# Fitting an antibody to a greasy patch with a charged rim

A surface that mixes exposed hydrocarbon with charged side chains poses an awkward chemical problem. A binder has to cover the oily parts without stripping water from charges it cannot pair. The site here, on a bacterial polymerase beta nucleotidyltransferase domain-containing protein, was of that kind, with isoleucine, methionine and aromatic rings lying among lysines and acids.

Target sequence: MLDIENYQRKIISICQKYRVKSLSIFGSALTEHFNESSDVDFLIELEGAVDGIKRYMNVKFELEELFSRPVDLVMPKSLKNSRIKEYIFSNIKTVYAS

Starting antibody Fv: VH: QVQLVQSGAEVKKPGSSVKVSCKASGGNIYVRFISWVRQAPGQGLEWMGWIFSDFDETNYAQKFQGRVIITADESSNTAYMELNSLKSEDTAVYYCAKNMIDLSYRSSRGSDGGFDIWGQGTMVTVSS VL: DIVLTQTPLSLPVSLGDQASISCRSSQSLLGKYKWLGRHWYLQKPGQSPKLLIYKISNRASGVPDRFSGSGSGTDFTLKISRVEAEDLGVYFCSQLNDDFEYTFGAGTKLELK

Predicted complex (target, then binder):
């Protein structure tokens, strides 16, 4: 299980820098299966439409640097599969909200 | 098999507008990140702009700023490019193209913005 | 604005020849954003362009291994180890900048001598 509180100050800084509306962690990072080869999965919403893809990519890369591992940023708008939605929302924790 | 199918050829008068459609079919592909590229007869490729509907974001090449409007309709899986105030130099084949960037959950694609699927092209002729 | 200078503009070959096409960017874009890529497309007569190479050196699906890409700094190159008749057409390089804007080179016509 990832100790997300150790990263909270830096996560807030990243989210404020790129005008993130909300960031929530899900997946193996919240379970006993989390290990050194695990990705970190986030659900992200951005504030406004200006420079959206640039802001998205910068958040992704700065979080990858922070956690020293791949990060998967998922936007709620892109979730079309009901089974994937159920998986994600069954175990999710908000780590930032503006 | 994924395809981008564009609307048919058009003949327009100077000063008018054209709206070209681009429908994705044949798979799990949605019109999320679509660019428009044109090619005048005997000329090279010219990027006009894109829409990235995941972000409700458009980006237009400076040359077309103020004349081009790129939209997408997710319910019909169709993107559109509208070019206004047409001139004879706007005579070209207009292509839509899908960007490789994919924000799907657990996508294996890299962060490359190449165009992996192209429409068949739509000839737009502007003449008096 | 970024300018891509593509050389040569015309490349006459015999079948079986090795071919090399160069593209030079007016600015280096490597290192700032991981999505900054350099691409190669082939357009055959009467057809839409088709992606050959992405991320400088990665072949697109279905592209034969006789095609290879390389590059560093401002320069990137497409090589064809043994030209076949199906390889004839116009090759375009392209680049994505850090504002997600695209630029194409002017094209190189690969044609028989």
């Amino acid at each position: 299980m990832l100790d997300i509180e150790n990263y909270q100050r830096k996560i807030i800084s990243i989210c404020q820098k790129y005008r993130v509306k909300s960031l929530s962690i899900f997946g193996s990072a919240l379970t006993e299966h989390f290990n050194e080869s695990s990705d970190v999965d986030f659900l992200i919403e951005l504030e406004g439409a200006v420079d959206g893809i640039k802001r998205y990519m910068n958040v992704k890369f700065e979080l990858e640097e922070l956690f020293s591992r791949p990060v998967d940023l998922v936007m709620p708008k892109s979730l079309k599969n009901s089974r994937i939605k159920e998986y994600i929302f069954s175990n999710i924790k908000t780590v930032y909200a503006s | 098999q994924v395809q981008l199918v564009q609307s048919g050829a058009e003949v327009k008068k100077p000063g008018s507008s054209v709206k070209v459609s681009c429908k994705a079919s044949g798979g799990n592909i949605y019109v999320r990140f679509i660019s428009w590229v044109r090619q005048a007869p005997g000329q090279g490729l010219e990027w006009m702009g894109w829409i990235f509907s995941d972000f409700d974001e458009t980006n237009y090449a400076q040359k077309f700023q103020g004349r081009v409007i790129i939209t997408a309709d997710e319910s019909s899986n169709t993107a559109y490019m509208e070019l206004n105030s047409l001139k004879s130099e706007d005579t070209a084949v207009y292509y839509c193209a899908k960007n490789m960037i994919d924000l799907s959950y657990r996508s294996s694609r890299g962060s490359d913005g190449g165009f992996d699927i192209w429409g068949q092209g739509t000839m737009v002729t502007v003449s008096s | 604005d970024i300018v891509l200078t593509q050389t040569p503009l015309s490349l006459p070959v015999s079948l079986g020849d090795q071919a090399s096409i160069s593209c030079r960017s007016s600015q280096s874009l490597l290192g700032k954003y991981k999505w900054l890529g350099r691409h190669w497309y082939l357009q055959k007569p009467g057809q839409s362009p088709k992606l050959l190479i992405y991320k400088i050196s990665n072949r697109a699906s279905g592209v034969p291994d006789r095609f290879s890409g390389s590059g560093s700094g401002t320069d990137f190159t497409l090589k064809i180890s043994r030209v076949e008749a199906e390889d004839l057409g116009v090759y375009f390089c392209s680049q994505l900048n850090d504002d997600f804007e695209y630029t194409f080179g002017a094209g190189t016509k690969l044609e028989l001598k």

Every structure and binding effect below was inferred by computation, and none was observed in an experiment. Numbering runs sequentially along each chain, not by an antibody scheme. Antibody residues are labelled heavy or light, and unlabelled residues in contact with them belong to the target.

## Heavy CDR-H2 and light CDR-L1

The first mutant combined heavy p.Asp54Gly with light p.Tyr33Ser, and predicted affinity decreased. Heavy Asp54 had only grazed the target's Met75, Lys77 and Ser78, while light Tyr33 had rested against Asn58. Neither smaller replacement held a contact, and the salt bridge from heavy Asp56 to Lys77 disappeared. Lost surface coverage was a plausible cause, at either position or both. The starting design stayed in place.

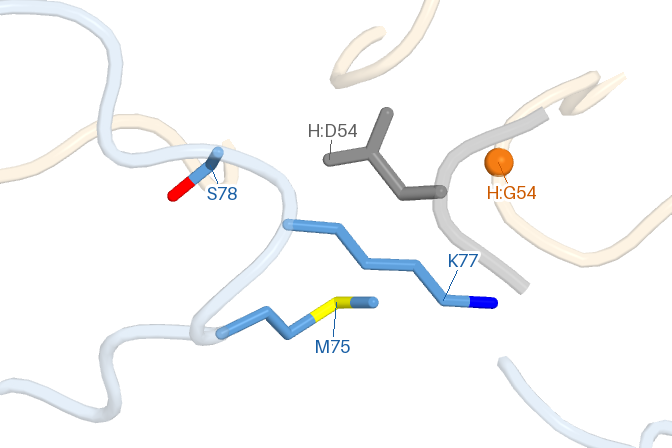
Heavy p.Asp54Gly beside target Met75, Lys77 and Ser78, with the old side chain gray, the new one orange and target residues blue. The close-ups each come from a single predicted structure, whose polar contacts are dashed; the text goes by what most predictions agree on, which may be fewer bonds.

The next mutant combined heavy p.Asp54Ile with light p.Lys34Phe, and predicted affinity increased. Heavy Ile54 settled against Met75, Lys77 and Ser78, where the aspartate had hardly reached. A branched hydrocarbon probably suited the methionine and the greasy stem of the lysine. Light Phe34 kept its predecessor's contact with Phe61, now between aromatic residues. The heavy Asp56 salt bridge was lost here too, so it was evidently dispensable. Both mutations were carried forward in the best design so far, with their separate shares unknown.

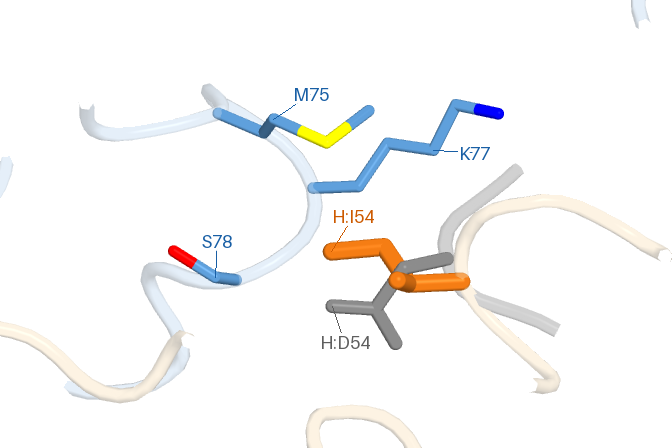
Heavy p.Asp54Ile with target Met75, Lys77 and Ser78.

## The light loops and the middle of CDR-H3

Light p.Tyr33Phe with light p.Asp98Leu left predicted affinity about the same. Light residue 33 lost its contact with Asn58, while light Leu98 made a backbone hydrogen bond to Lys54, which the aspartate had merely brushed. Such a bond needs no particular side chain, and neither mutation was kept.

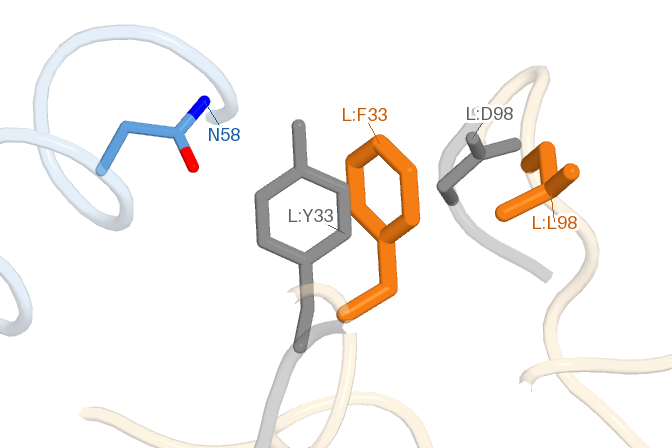
Light p.Tyr33Phe and light p.Asp98Leu, with target Asn58.

Pairing heavy p.Ser108Arg with light p.Tyr33Phe also produced no real change in predicted affinity. Heavy Ser108 had hydrogen bonded to Asp72 and, through a backbone bond, to Lys60, whereas the arginine found no lasting partner. This time light Phe33 lay against Met57 and Asn58. The serine's bonds may have been worth little, since water competes well for exposed polar groups. The pair was set aside.

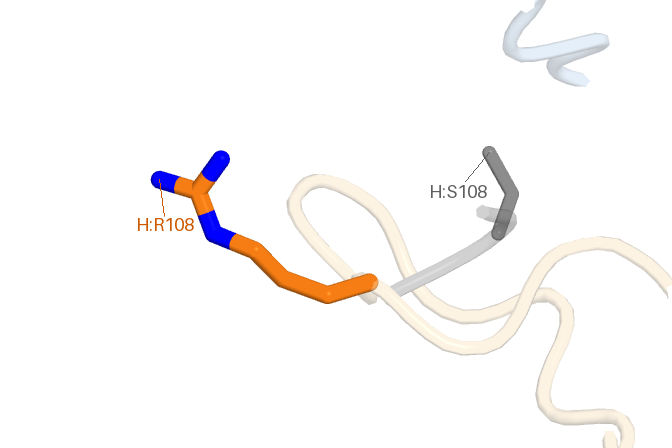
Heavy p.Ser108Arg, with the old binder laid onto the new pose and no target residue close enough to draw.

With heavy p.Ser111Gly and light p.Asp98Leu, predicted affinity held steady. Heavy residue 111 went from no regular contact to skimming Met57 and Phe61, and light Leu98 again formed the backbone bond to Lys54. These marginal additions did not displace the best design so far.

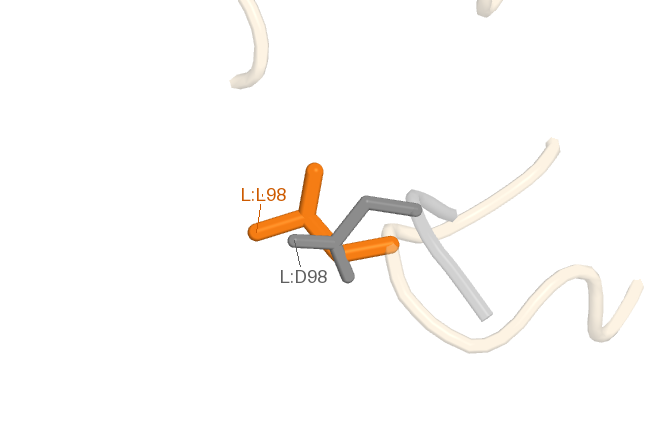
Light p.Asp98Leu, with no target residue close enough to draw.

Heavy p.Ser108Arg together with heavy p.Arg109Tyr made little difference to predicted affinity. Beyond the serine's hydrogen bonds, this mutant gave up the salt bridges from heavy Arg109 to Asp39 and Asp72, and neither new residue engaged the target. The cost of desolvating those charges may have roughly cancelled their attraction. The pair was not adopted.

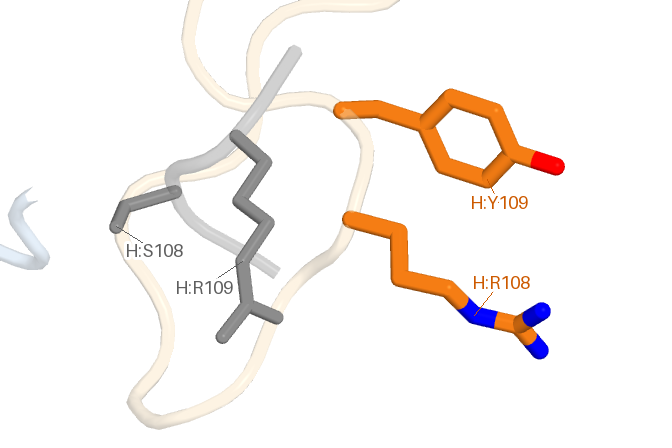
Heavy p.Ser108Arg and heavy p.Arg109Tyr, with the old binder laid onto the new pose and no target residue near enough to show.

## Around the target's Ile53 and Lys77

For heavy p.Phe55Asp with heavy p.Ser108Val, predicted affinity decreased sharply. The ring of heavy Phe55 had nestled among Leu46, Gly52, Ile53, Tyr56 and Met75, but the aspartate reached only Ala49. Heavy Val108 made no stable contact, and heavy Tyr30 left Lys77. Because other mutants had tolerated losing heavy Ser108, the likelier cause was offering a small, charged group to a hydrophobic pocket. The mutant was discarded.

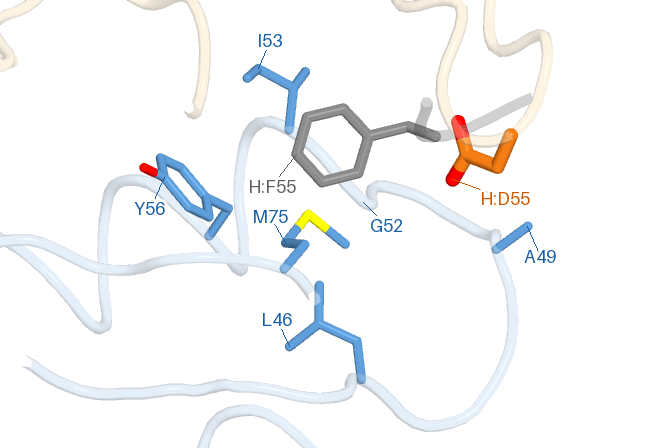
Heavy p.Phe55Asp with target Leu46, Ala49, Gly52, Ile53, Tyr56 and Met75.

Heavy p.Tyr30Ile plus heavy p.Arg109Tyr gave essentially unchanged predicted affinity. Heavy Ile30 leaned on Lys77 as the tyrosine had, suggesting that this contact did not require a ring. The heavy Arg109 salt bridges vanished again, and light CDR-L1 exchanged contacts at Met57 and Phe61 for others at Lys54 and Asn58. Neither mutation was retained.

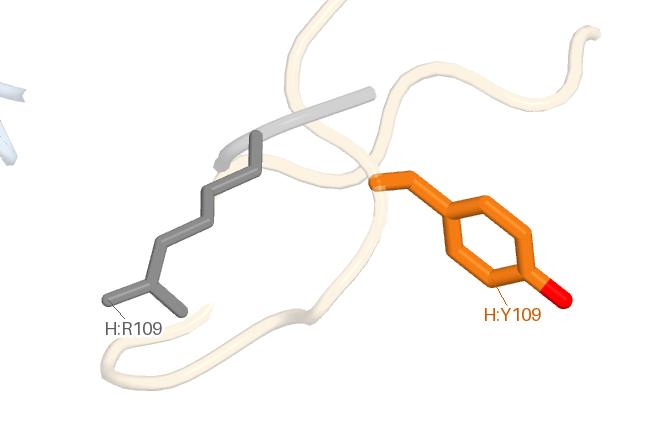
Heavy p.Arg109Tyr, with the old binder laid onto the new pose and no target residue within drawing range.

Heavy p.Ile54Phe and heavy p.Glu57Ser brought a large decrease in predicted affinity. Heavy Phe54 still met Met75, Lys77 and Ser78, but its neighbour heavy Phe55 lost Tyr56. Heavy Glu57, despite lying near the like charge of Asp51, had hydrogen bonded to the backbone of Gly52 and Ile53, and serine only grazed Ile53. Backbone NH groups are good partners for a carboxylate, so the shorter side chain may have released an anchor. The bulkier ring may also have disturbed the loop. Both mutations were dropped.

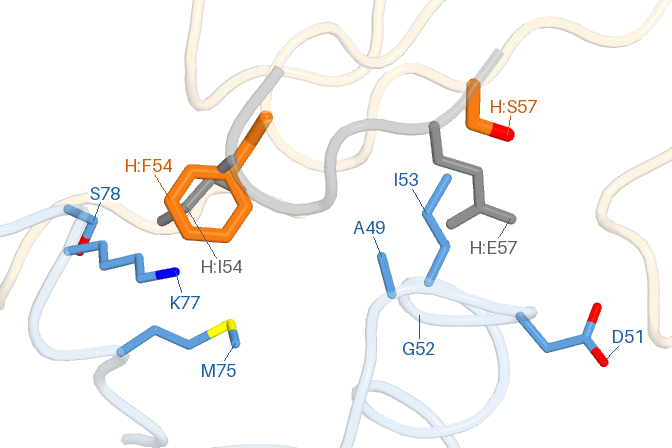
Heavy p.Ile54Phe and heavy p.Glu57Ser, with target residues including Asp51, Gly52, Ile53, Met75, Lys77 and Ser78.

When heavy p.Phe52Tyr was combined with light p.Asp99Gly, predicted affinity fell. Heavy Tyr52 stayed against Ile53, though it brought a hydroxyl to a nonpolar neighbourhood. Light Gly99 could not replace the aspartate's salt bridge to Lys54. Either change could have been responsible, and the best design so far stood.

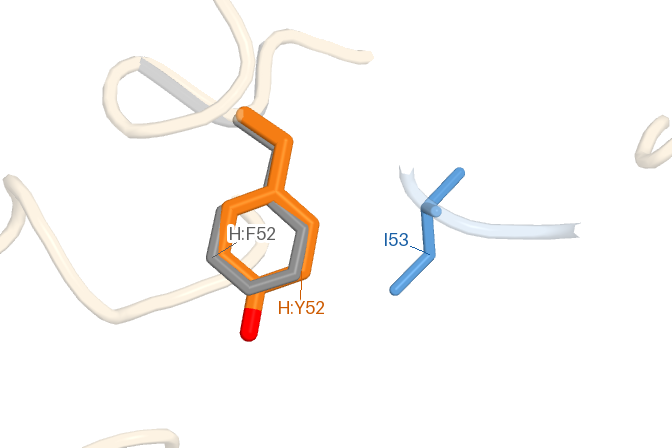
Heavy p.Phe52Tyr next to target Ile53.

## CDR-H3 and the other heavy loops

Heavy p.Tyr105Glu with heavy p.Arg109Ile barely moved predicted affinity. Heavy Tyr105 had covered Phe26, Val74, Leu79, Ile84 and Ile88, all of which the glutamate abandoned. Heavy Ile109 traded the arginine's salt bridges for contact with Tyr56, and heavy Arg106 gained a salt bridge to Asp41. That rearrangement may have compensated, but the contacts did not fully explain why losing so much hydrophobic surface was tolerated. The pair was not kept.

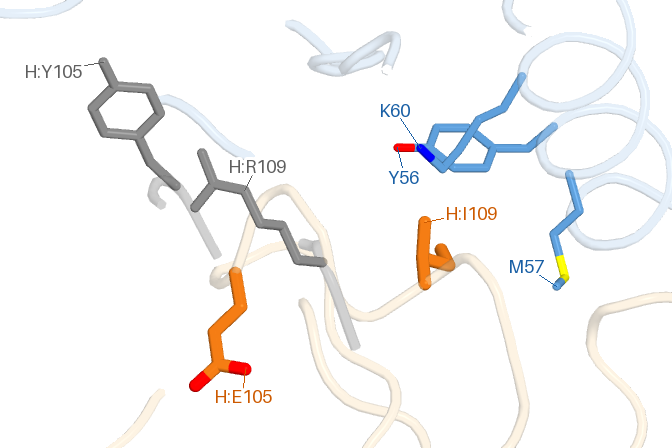
Heavy p.Tyr105Glu and heavy p.Arg109Ile, with the old binder laid onto the new pose and target Tyr56, Met57 and Lys60 drawn.

After heavy p.Tyr30Ser and heavy p.Leu103Ser, predicted affinity dropped steeply. Heavy Ser30 no longer reached Lys77, which both tyrosine and isoleucine had done. Heavy Ser103 still touched Tyr56, but with far less hydrocarbon to offer than leucine. Heavy Ile54 also lost Lys77, and heavy Arg32 came close to the like charge of Lys80. Shrinking both side chains appeared to loosen the surrounding interface, and the mutant was rejected.

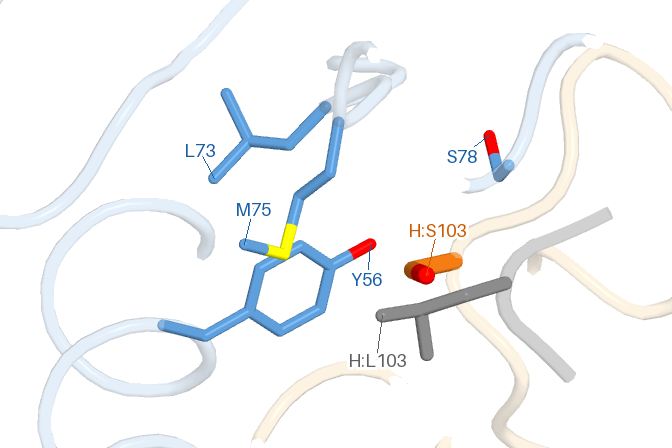
Heavy p.Leu103Ser with target Tyr56, Leu73, Met75 and Ser78.

Heavy p.Phe52Leu alongside heavy p.Arg109Tyr increased predicted affinity. Heavy Leu52 kept the contact with Ile53, while heavy Tyr109 gave up the salt bridges to Asp39 and Asp72 without finding a regular partner. Heavy Glu57 eased away from Asp51, and light Lys32 gained contact with Phe61. Earlier mutants containing heavy Tyr109 had been neutral, which hinted that leucine fitted Ile53 better than either aromatic residue, although it was never tested alone. Both mutations entered the best design so far.

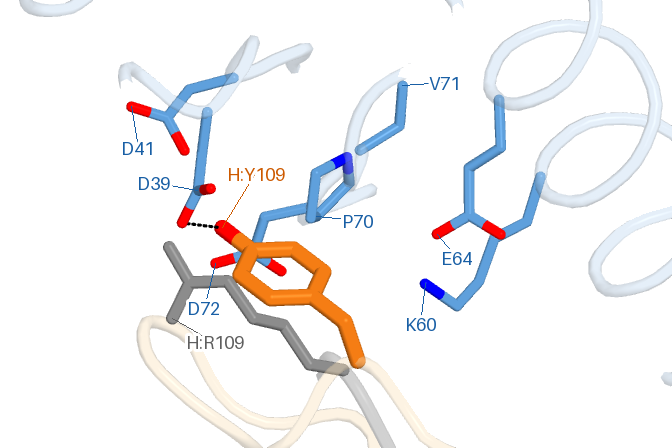
Heavy p.Arg109Tyr with nearby target residues including Asp39, Asp41, Lys60 and Asp72.

## The target's Lys54 to Glu62 helix and its surroundings

On this new background, heavy p.Val31Ile with light p.Tyr33Phe left predicted affinity roughly level. Heavy residue 31 touched Ser78 either way. Light Phe33 kept the tyrosine's contacts with Met57, Asn58 and Phe61 and added Lys54, but lacked the hydrogen bond to Asn58. The hydroxyl thus seemed optional. Neither mutation was carried forward.

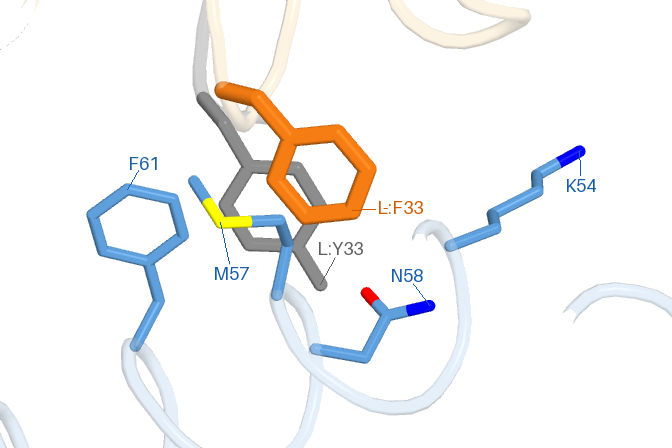
Light p.Tyr33Phe with target Lys54, Met57, Asn58 and Phe61.

No appreciable shift in predicted affinity followed heavy p.Ser108Arg and light p.Asp98Leu. Heavy residue 108 was now out of regular contact in both forms, and light residue 98 only skirted Lys54. Light Tyr33 lost its hold on Asn58 at no evident cost. The design stayed as it was.

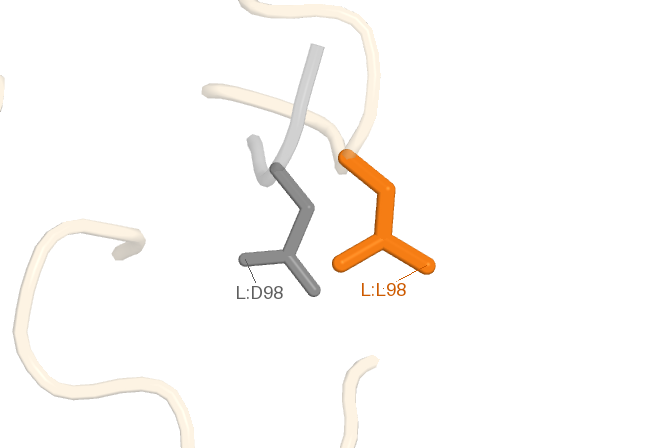
Light p.Asp98Leu, with no target residue near enough to appear.

Heavy p.Tyr105Phe and light p.Phe100Trp yielded much the same predicted affinity. Heavy Phe105 preserved the contacts with Phe26, Val74 and Ile84, and light Trp100 preserved those with Ile53, Lys54 and Met57. Each site apparently accepted a different ring without rewarding it, so the pair was left out.

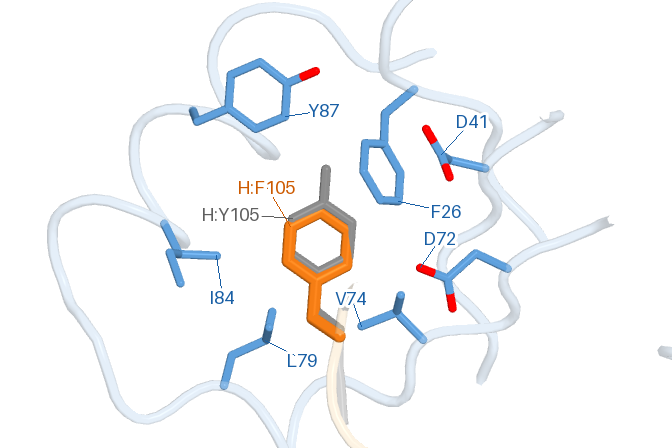
Heavy p.Tyr105Phe with target residues including Phe26, Val74, Leu79 and Ile84.

With heavy p.Arg106Gly and light p.Lys32Ser, predicted affinity was again about unchanged. The backbone hydrogen bond from heavy residue 106 to Asp72 survived without a side chain. Light Ser32 lost the lysine's hydrogen bond to Tyr18 and salt bridge to Glu62, and only brushed Phe61. New contacts from heavy Tyr109 to Lys60, and from light Phe34 to Met57 and Lys60, may have offset this. The mutations were not adopted.

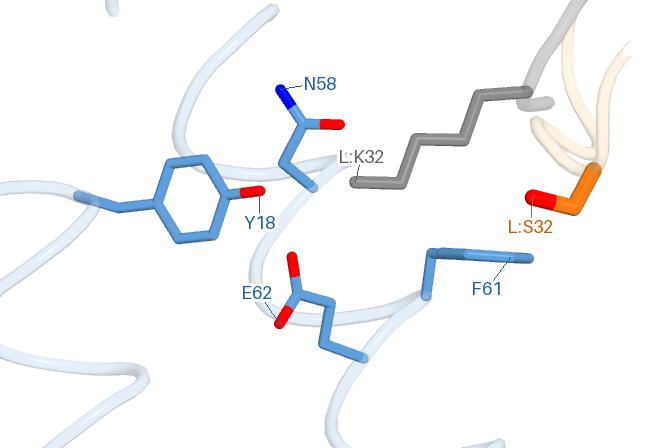
Light p.Lys32Ser with target Tyr18, Asn58, Phe61 and Glu62.

## What the target asked of a binder

The overall best design carried heavy p.Phe52Leu, heavy p.Asp54Ile, heavy p.Arg109Tyr and light p.Lys34Phe. Its predicted affinity was far higher than that of the start, and its interface was modelled with confidence.

Final sequence: VH: QVQLVQSGAEVKKPGSSVKVSCKASGGNIYVRFISWVRQAPGQGLEWMGWILSIFDETNYAQKFQGRVIITADESSNTAYMELNSLKSEDTAVYYCAKNMIDLSYRSSYGSDGGFDIWGQGTMVTVSS VL: DIVLTQTPLSLPVSLGDQASISCRSSQSLLGKYFWLGRHWYLQKPGQSPKLLIYKISNRASGVPDRFSGSGSGTDFTLKISRVEAEDLGVYFCSQLNDDFEYTFGAGTKLELK

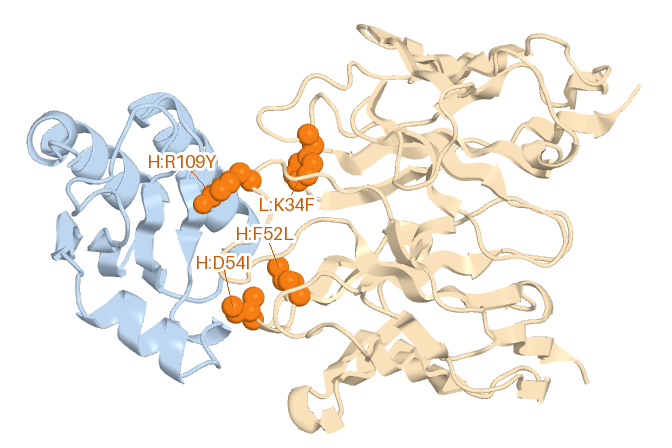
The whole final complex, with the target pale blue, the binder pale orange and side chains that differ from the start shown as orange spheres.

The predictions favored a closely fitted hydrophobic core around the target's Ile53, Tyr56 and Met75. That meant an aromatic ring at heavy 55 and aliphatic side chains at heavy 52, 54 and 103, with tyrosine or isoleucine at heavy 30 to reach Lys77. Rings at light 33 and 100 covered the neighbouring helix. The polar residues that seemed worth keeping were heavy Glu57, bonded to the backbone of Gly52 and Ile53, and light Asp99, paired with Lys54. Because mutations came in pairs, each of these assignments remained an inference.

The predictions disfavored mutants with a charge at heavy 55, with glycine or phenylalanine at heavy 54, with tyrosine at heavy 52, or with serines at heavy 30 and 103 together. They were largely indifferent to losing the polar contacts of heavy 108, heavy 109 and light 32, and even the ring at heavy 105. They favored fitting the greasy centre and keeping its adjacent polar anchors over collecting bonds around the rim.